# Fitting a nanobody to the ribonuclease P protein

The surface this nanobody covers on the bacterial ribonuclease P protein combines a patch of strands with neighbouring helices and loops. It offers aromatic rings, aliphatic side chains and several positive charges. All structures and binding effects described here come from computation, not from measurement.

Target sequence: MVSLGGFNTLKLHKEFQYVYKKGKNQHTASVVLFYLPQDGIRKVGFTATKKLGNAVKRNRAKRRMRACFCEFSPDLKDGIYIFVAKIALFDTSHENFKNDFKKVLYRAKTIA

Starting nanobody: DVQLVESGGGLVQAGGSLRLSCAASGFTVSDYDMYWGRQAPGKGREWVSGIVHVGGATAYAKSVKGRFTISRDNAKNTLYLQMNNLKPEDTALYYCAREKSYYSDNWYWGQGTQVTVSS

Computed backbone of the complex, before any changes:
């Protein structure tokens, strides 16, 4: 069991697939958010596919998303969040990535 | 149905240039992240370049950065790859690709166009 910013991390493929199918998504140049509102549930997942490169690059992308998530997690509503890295993430500064991350959270109406 | 048809390949001398085209049908190019990949003889597929649908941000493999430029023409529903300063190691079958979804490794891709760079 792993906790991140007051959220439990998603582990099962079925959990990811459910949110991808039922949740609403918001896109920016560097990151996508899939959000499923659900009272009393605080879960988060991070996806970095093979298009990003080798395992080192994929883990780096996940670390950037986790760090940003922790900055915003105190202000987030309940629900299930999945963040998906886009290729442009590696060419995006910390500040611009944080702005993109904030944009998907605001557009999904997840800030309390 | 999703179709991707590449063109513009050929034989070119080292240092030369080619512009590849990818005509897309069955979907709108501007709604999806689009990619170029390549496969050299006896090798696996290699990612070359991508363009993000929102904002049009681009990314390149290190081996082609500074030499290749990905672009799109949304009115023509077409993806492009401008290849400059070509090297013999760029010899490959080049194909455009679209993910079936943003969160999986399942792809649509075309049959490709051959690029051969002579020394």

Numbering runs sequentially along each chain, without an antibody scheme. Target residues are always labelled as such, and all others belong to the nanobody, whose binding loops are CDR1, CDR2 and CDR3. Each variant is built on and compared with the current lead, initially the starting nanobody, and its mutations carry forward only if it takes over.

## The CDR loops and the target's central face

Problem: What does Y103T, in CDR3, do?

Solution: Predicted binding is reduced. Y103 rests against target Y20 and F34, and with threonine the nanobody has no reliable placement. This lead may depend on the large ring's reach into that aromatic patch.

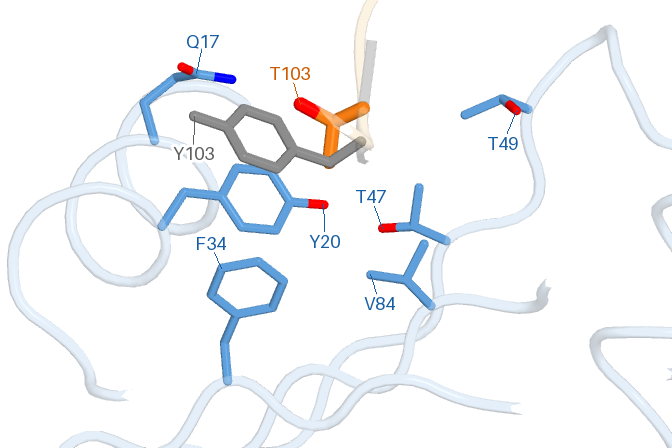
Y103T near target Y20 and F34, overlaid on the earlier pose, with the old side chain gray, the new one orange and target residues blue. Here and below, any dashes link polar atoms that lie close in one sampled model; the description keeps to bonds found in a majority of the models.

Problem: How do Y35D in CDR1 and V52Y in CDR2 fare together?

Solution: The pair reduces predicted binding. Y35 grazes target I87 and V52 sits against target A29, while the variant's pose is uncertain. Either a charge beside isoleucine or extra bulk beside alanine could be responsible.

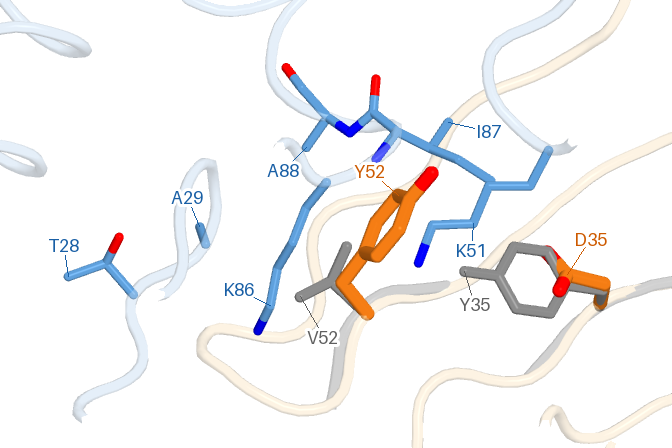
Y35D and V52Y, overlaid on the earlier pose, near target A29 and I87.

Problem: What about asparagine in CDR3, with Y103N?

Solution: Predicted binding is reduced, and no dependable pose emerges. A small polar amide is probably a poor substitute for tyrosine against target Y20 and F34.

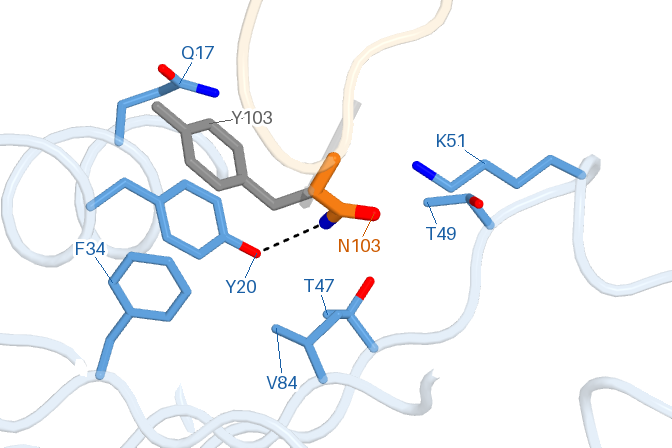
Y103N beside target Y20 and F34.

Problem: What happens when Y35V accompanies Y103R?

Solution: This variant has reduced predicted binding. It removes the rings beside target I87 and target Y20 and F34, and cannot be placed with confidence. Arginine may also be unwelcome on this basic surface, though neither mutation is tested alone.

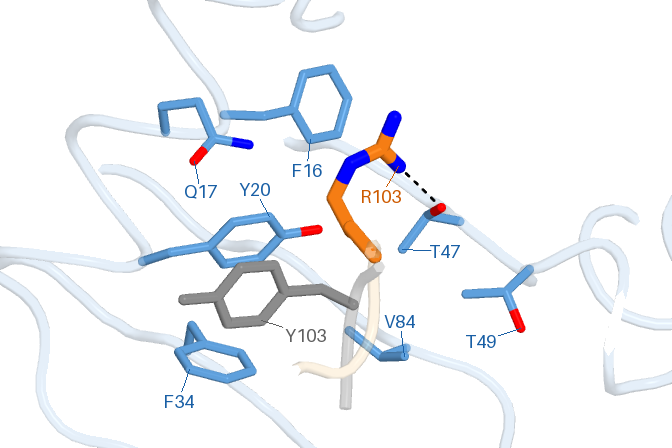
Y103R with target F16, Y20 and F34.

Problem: How does CDR3 respond to E99W with Y102S?

Solution: Predicted binding is reduced. E99 forms a salt bridge with target K51, and Y102 leans on target H27. The new contacts are uncertain, but tryptophan cannot pair charges and serine offers little packing surface.

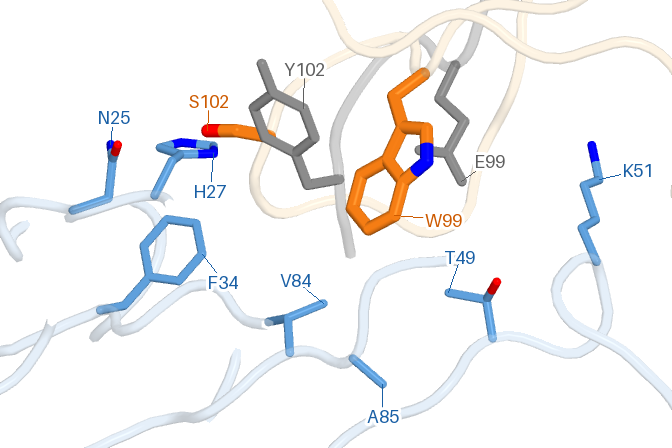
E99W and Y102S near target H27 and K51.

Problem: What follows from Y35R in CDR1 plus D105N in CDR3?

Solution: Together they reduce predicted binding, leaving the pose unresolved. In the current lead, Y35 brushes target I87, while D105 lies against target T49 and hydrogen bonds to the backbone of target K50. Both mutations make the nanobody more positive, plausibly a liability among the target's lysines.

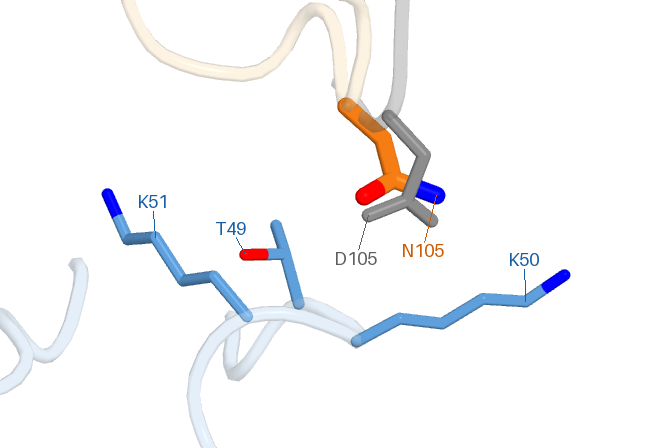
D105N, overlaid on the earlier pose, beside target T49, K50 and K51.

Problem: What is the effect of V52M in CDR2?

Solution: Predicted binding is reduced. Valine fits against target A29, whereas methionine yields no trustworthy pose. The site may prefer a compact side chain, which would also fit the variant containing V52Y.

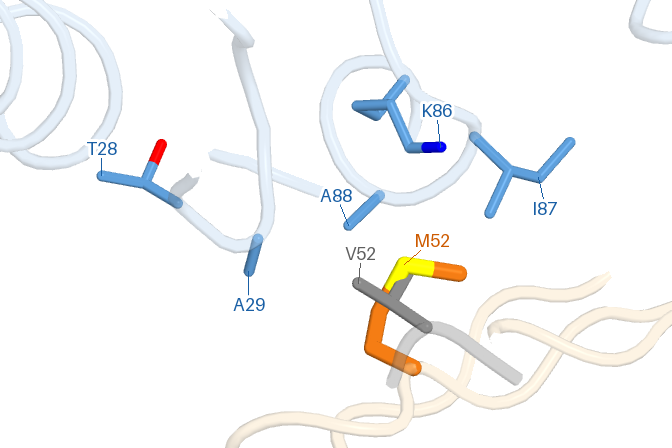
V52M near target T28, A29 and I87.

Problem: Does S104T, in CDR3, make a difference?

Solution: Predicted binding is essentially unchanged, so the current lead stays. Serine skims target T49, and threonine skims both target T49 and K51. The added methyl group seems to find little to hold.

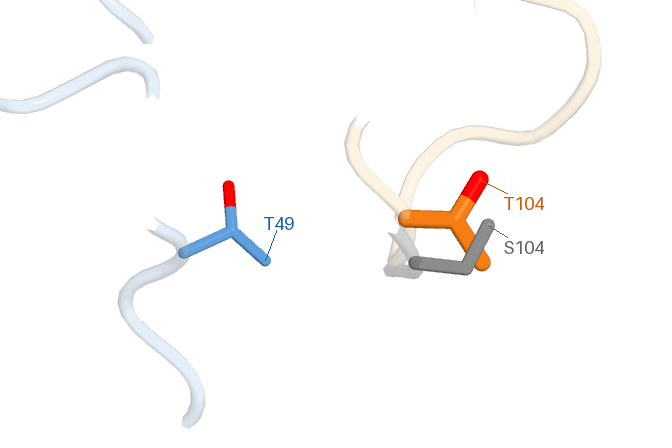
S104T beside target T49.

Problem: What does Y102S do by itself?

Solution: It reduces predicted binding. The ring that met target H27 is gone, and the nanobody's placement becomes unreliable. Position 102 appears to need more nonpolar surface than serine supplies.

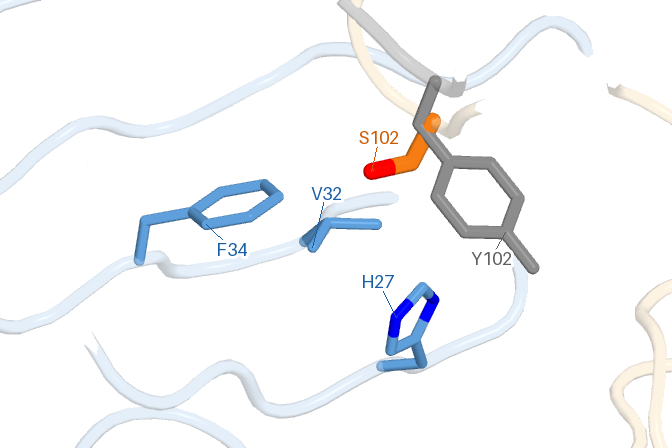
Y102S with target H27, V32 and F34.

## The target's basic side chains

Problem: How does G55D, in CDR2, fare?

Solution: Predicted binding is greatly improved, and this variant becomes the current lead. Glycine has no consistent partner, but aspartate forms a salt bridge with target R107.

Contacts also appear elsewhere: Y35 hydrogen bonds to target K86, V54 meets target H27, and the S101 backbone hydrogen bonds to target K51. The added charge pair may help seat all three loops.

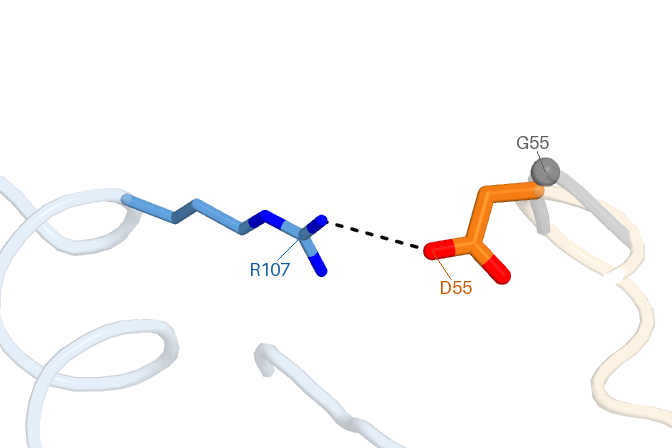
G55D and target R107, with the old nanobody overlaid on the new pose.

Problem: What comes of E99Q with W107M, both in CDR3?

Solution: Predicted binding is reduced. Q99 loses the salt bridge to target K51 and finds no steady replacement. W107 lies against target K51 and I87 and hydrogen bonds to that lysine's backbone, whereas methionine only grazes the lysine.

The contacts just gained by Y35, V54 and S101 disappear too. New ones with target H27, T49 and D91 apparently fail to compensate, and the cost cannot be assigned to either mutation alone.

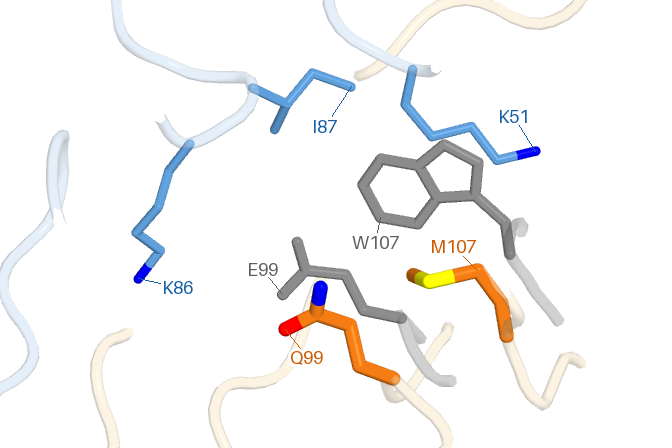
E99Q and W107M near target K51, K86 and I87.

## The aromatic patch and neighbouring strands

Problem: What happens when Y103T is paired with N106L in CDR3?

Solution: Predicted binding is improved, and both mutations enter the current lead. T103 keeps tyrosine's partners, target Y20 and F34, while L106, like asparagine, only brushes target K51. The backbone of framework residue K62 gains a hydrogen bond to target D91.

Y103T alone reduces predicted binding in the starting nanobody, so context matters. D55 may steady the interface enough to accept a smaller residue, or L106 may help indirectly. The contacts do not settle it.

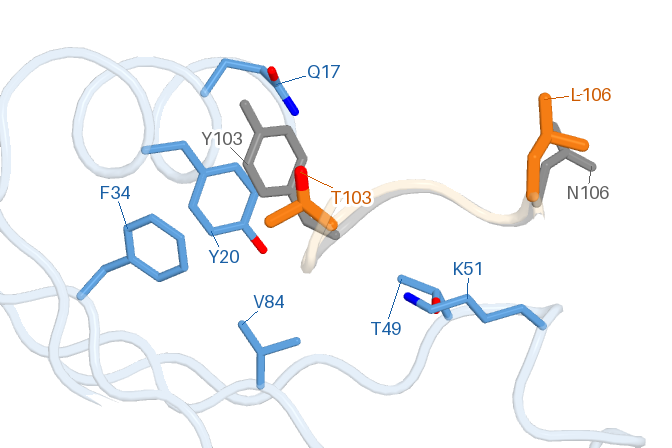
Y103T and N106L with target Y20, F34 and K51.

Problem: What does Y102V do, one position earlier in CDR3?

Solution: It improves predicted binding and joins the current lead. Y102 by now touches target H27, V32 and F34 and hydrogen bonds to the histidine. Valine nestles against target V32 and V84 instead, keeping the backbone hydrogen bond to target K51.

The V54 contact with target H27 and the K62 hydrogen bond are lost. A snug nonpolar fit against the strands may matter more than a longer list of contacts.

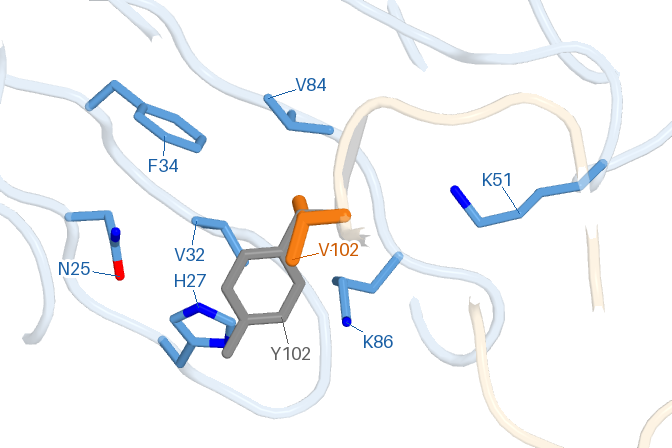
Y102V among target H27, V32, F34 and V84.

Problem: How does D33S, in CDR1, compare?

Solution: Predicted binding is about unchanged, and D33 stays. Aspartate hydrogen bonds to target H27 and pairs with target K86, while serine makes no lasting contact. Those losses do not explain the result, though E99 also pairs with target K86 and might cover for it.

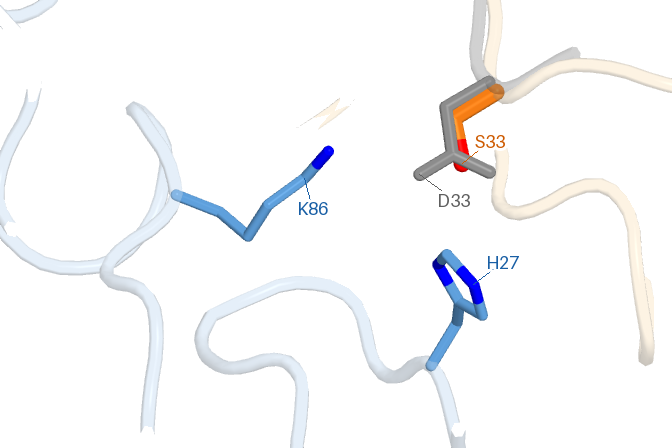
D33S beside target H27 and K86.

## CDR2 and CDR3 across the site

Problem: What results from D55S in CDR2 with T103E in CDR3?

Solution: Predicted binding is sharply reduced, with no credible pose. Serine cannot keep the salt bridge to target R107, and glutamate puts a charge where threonine meets target Y20 and F34. Either or both could account for the drop.

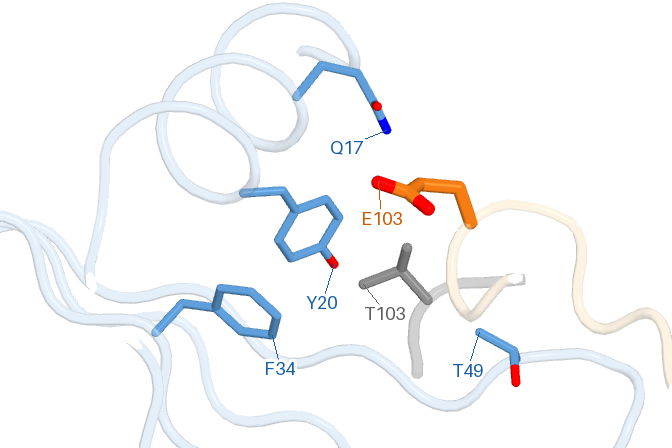
T103E, overlaid on the earlier pose, near target Y20 and F34.

Problem: How do E99R and D105P affect CDR3?

Solution: They greatly reduce predicted binding and leave the placement uncertain. E99 pairs with target K51 and K86, which arginine would likely repel. Proline removes the side chain at the hydrogen bond to the target K50 backbone and may distort the loop. Their separate effects are unknown.

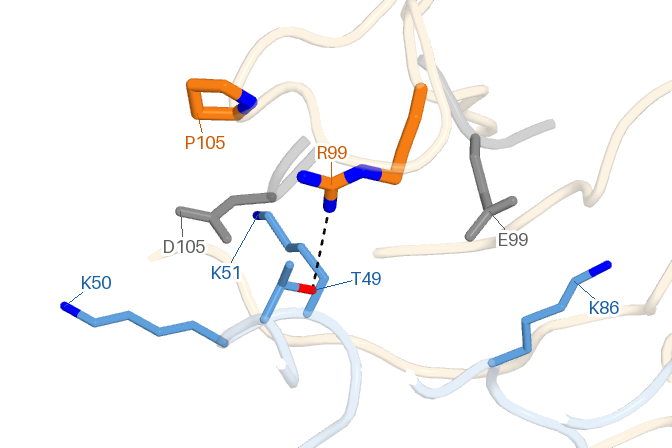
E99R and D105P with target K50, K51 and K86.

Problem: What about isoleucine in CDR3, with T103I?

Solution: Predicted binding is effectively unchanged, and T103 remains. Both branched side chains rest on target Y20 and F34, suggesting that threonine's hydroxyl is dispensable.

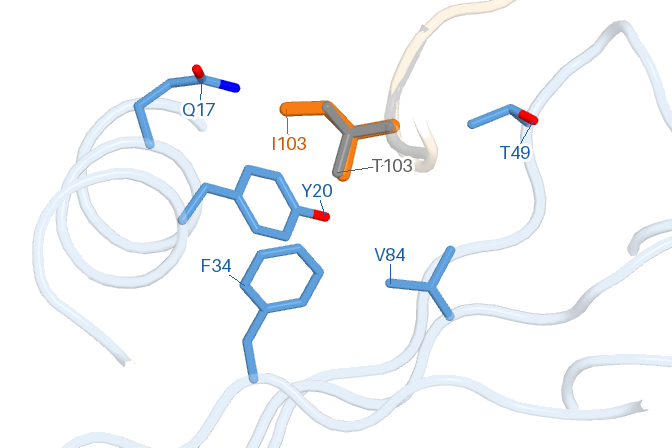
T103I beside target Y20 and F34.

Problem: What do V54S in CDR2 and S104T in CDR3 do together?

Solution: They leave predicted binding roughly unchanged and are not kept. Either residue at 54 only skims target H27. The backbone at 104 retains its hydrogen bond to target K51 but loses the one to target T49, apparently at little cost.

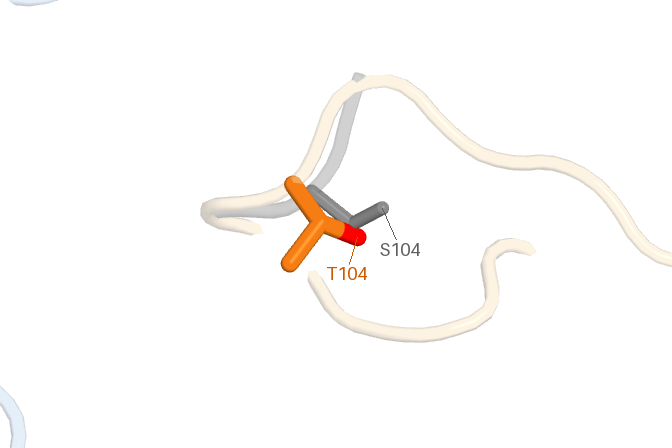
S104T, with no target residue near enough to draw.

Problem: How does CDR3 take V102P?

Solution: Predicted binding is about unchanged, so V102 stays. Proline trades packing against target V32 and V84 for target H27 and preserves the backbone hydrogen bond to target K51. One compact nonpolar residue seems able to stand in for another.

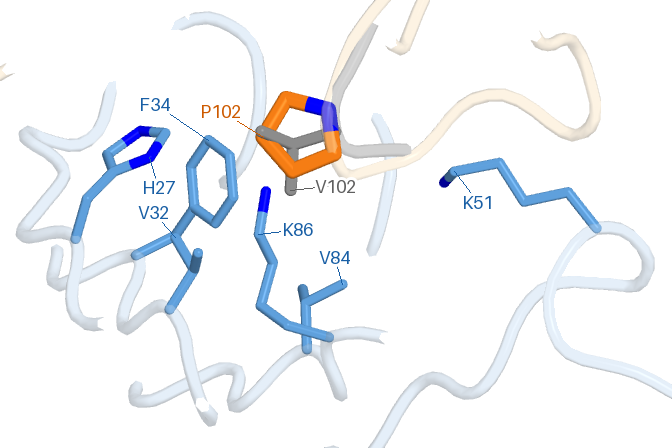
V102P near target H27, V32, K51 and V84.

## The whole interface

The best design overall carries G55D, Y102V, Y103T and N106L. Its predicted binding is greatly improved over the start, and its interface is modelled with confidence.

Final nanobody: DVQLVESGGGLVQAGGSLRLSCAASGFTVSDYDMYWGRQAPGKGREWVSGIVHVDGATAYAKSVKGRFTISRDNAKNTLYLQMNNLKPEDTALYYCAREKSVTSDLWYWGQGTQVTVSS

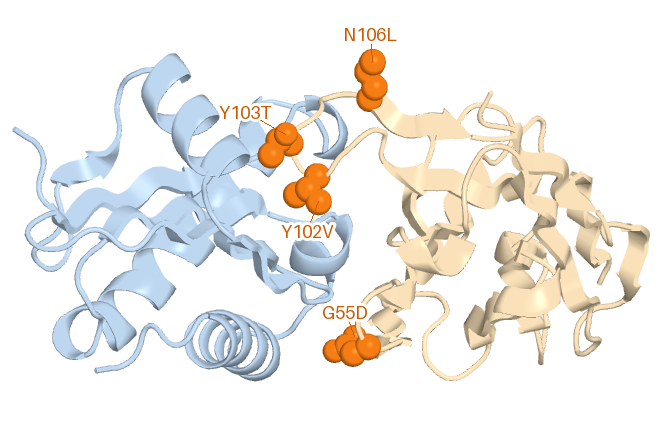
The final complex, with the target pale blue, the nanobody pale orange and side chains that differ from the start as orange spheres.

The predictions favor acidic side chains facing the target's positive charges. The clearest case is D55 opposite target R107. E99 pairs with target K51 and K86, while D105 and W107 hold the backbone of target K50 and K51, although these three are only ever changed in double mutations. Not every salt bridge is needed, as D33S suggests.

Against the strands and aromatic patch, the predictions favor compact packing: valine at 52, valine or proline at 102, and threonine or isoleucine at 103 once D55 and L106 are present. Y35 and framework W47 complete the modelled interface around target I87.

They argue against longer side chains at 52, serine at 102, and shrinking Y103 in the otherwise unaltered starting nanobody. With less certainty, because the mutations come in pairs, they also favor keeping charge away from 103 and avoiding arginine at 35 or 99.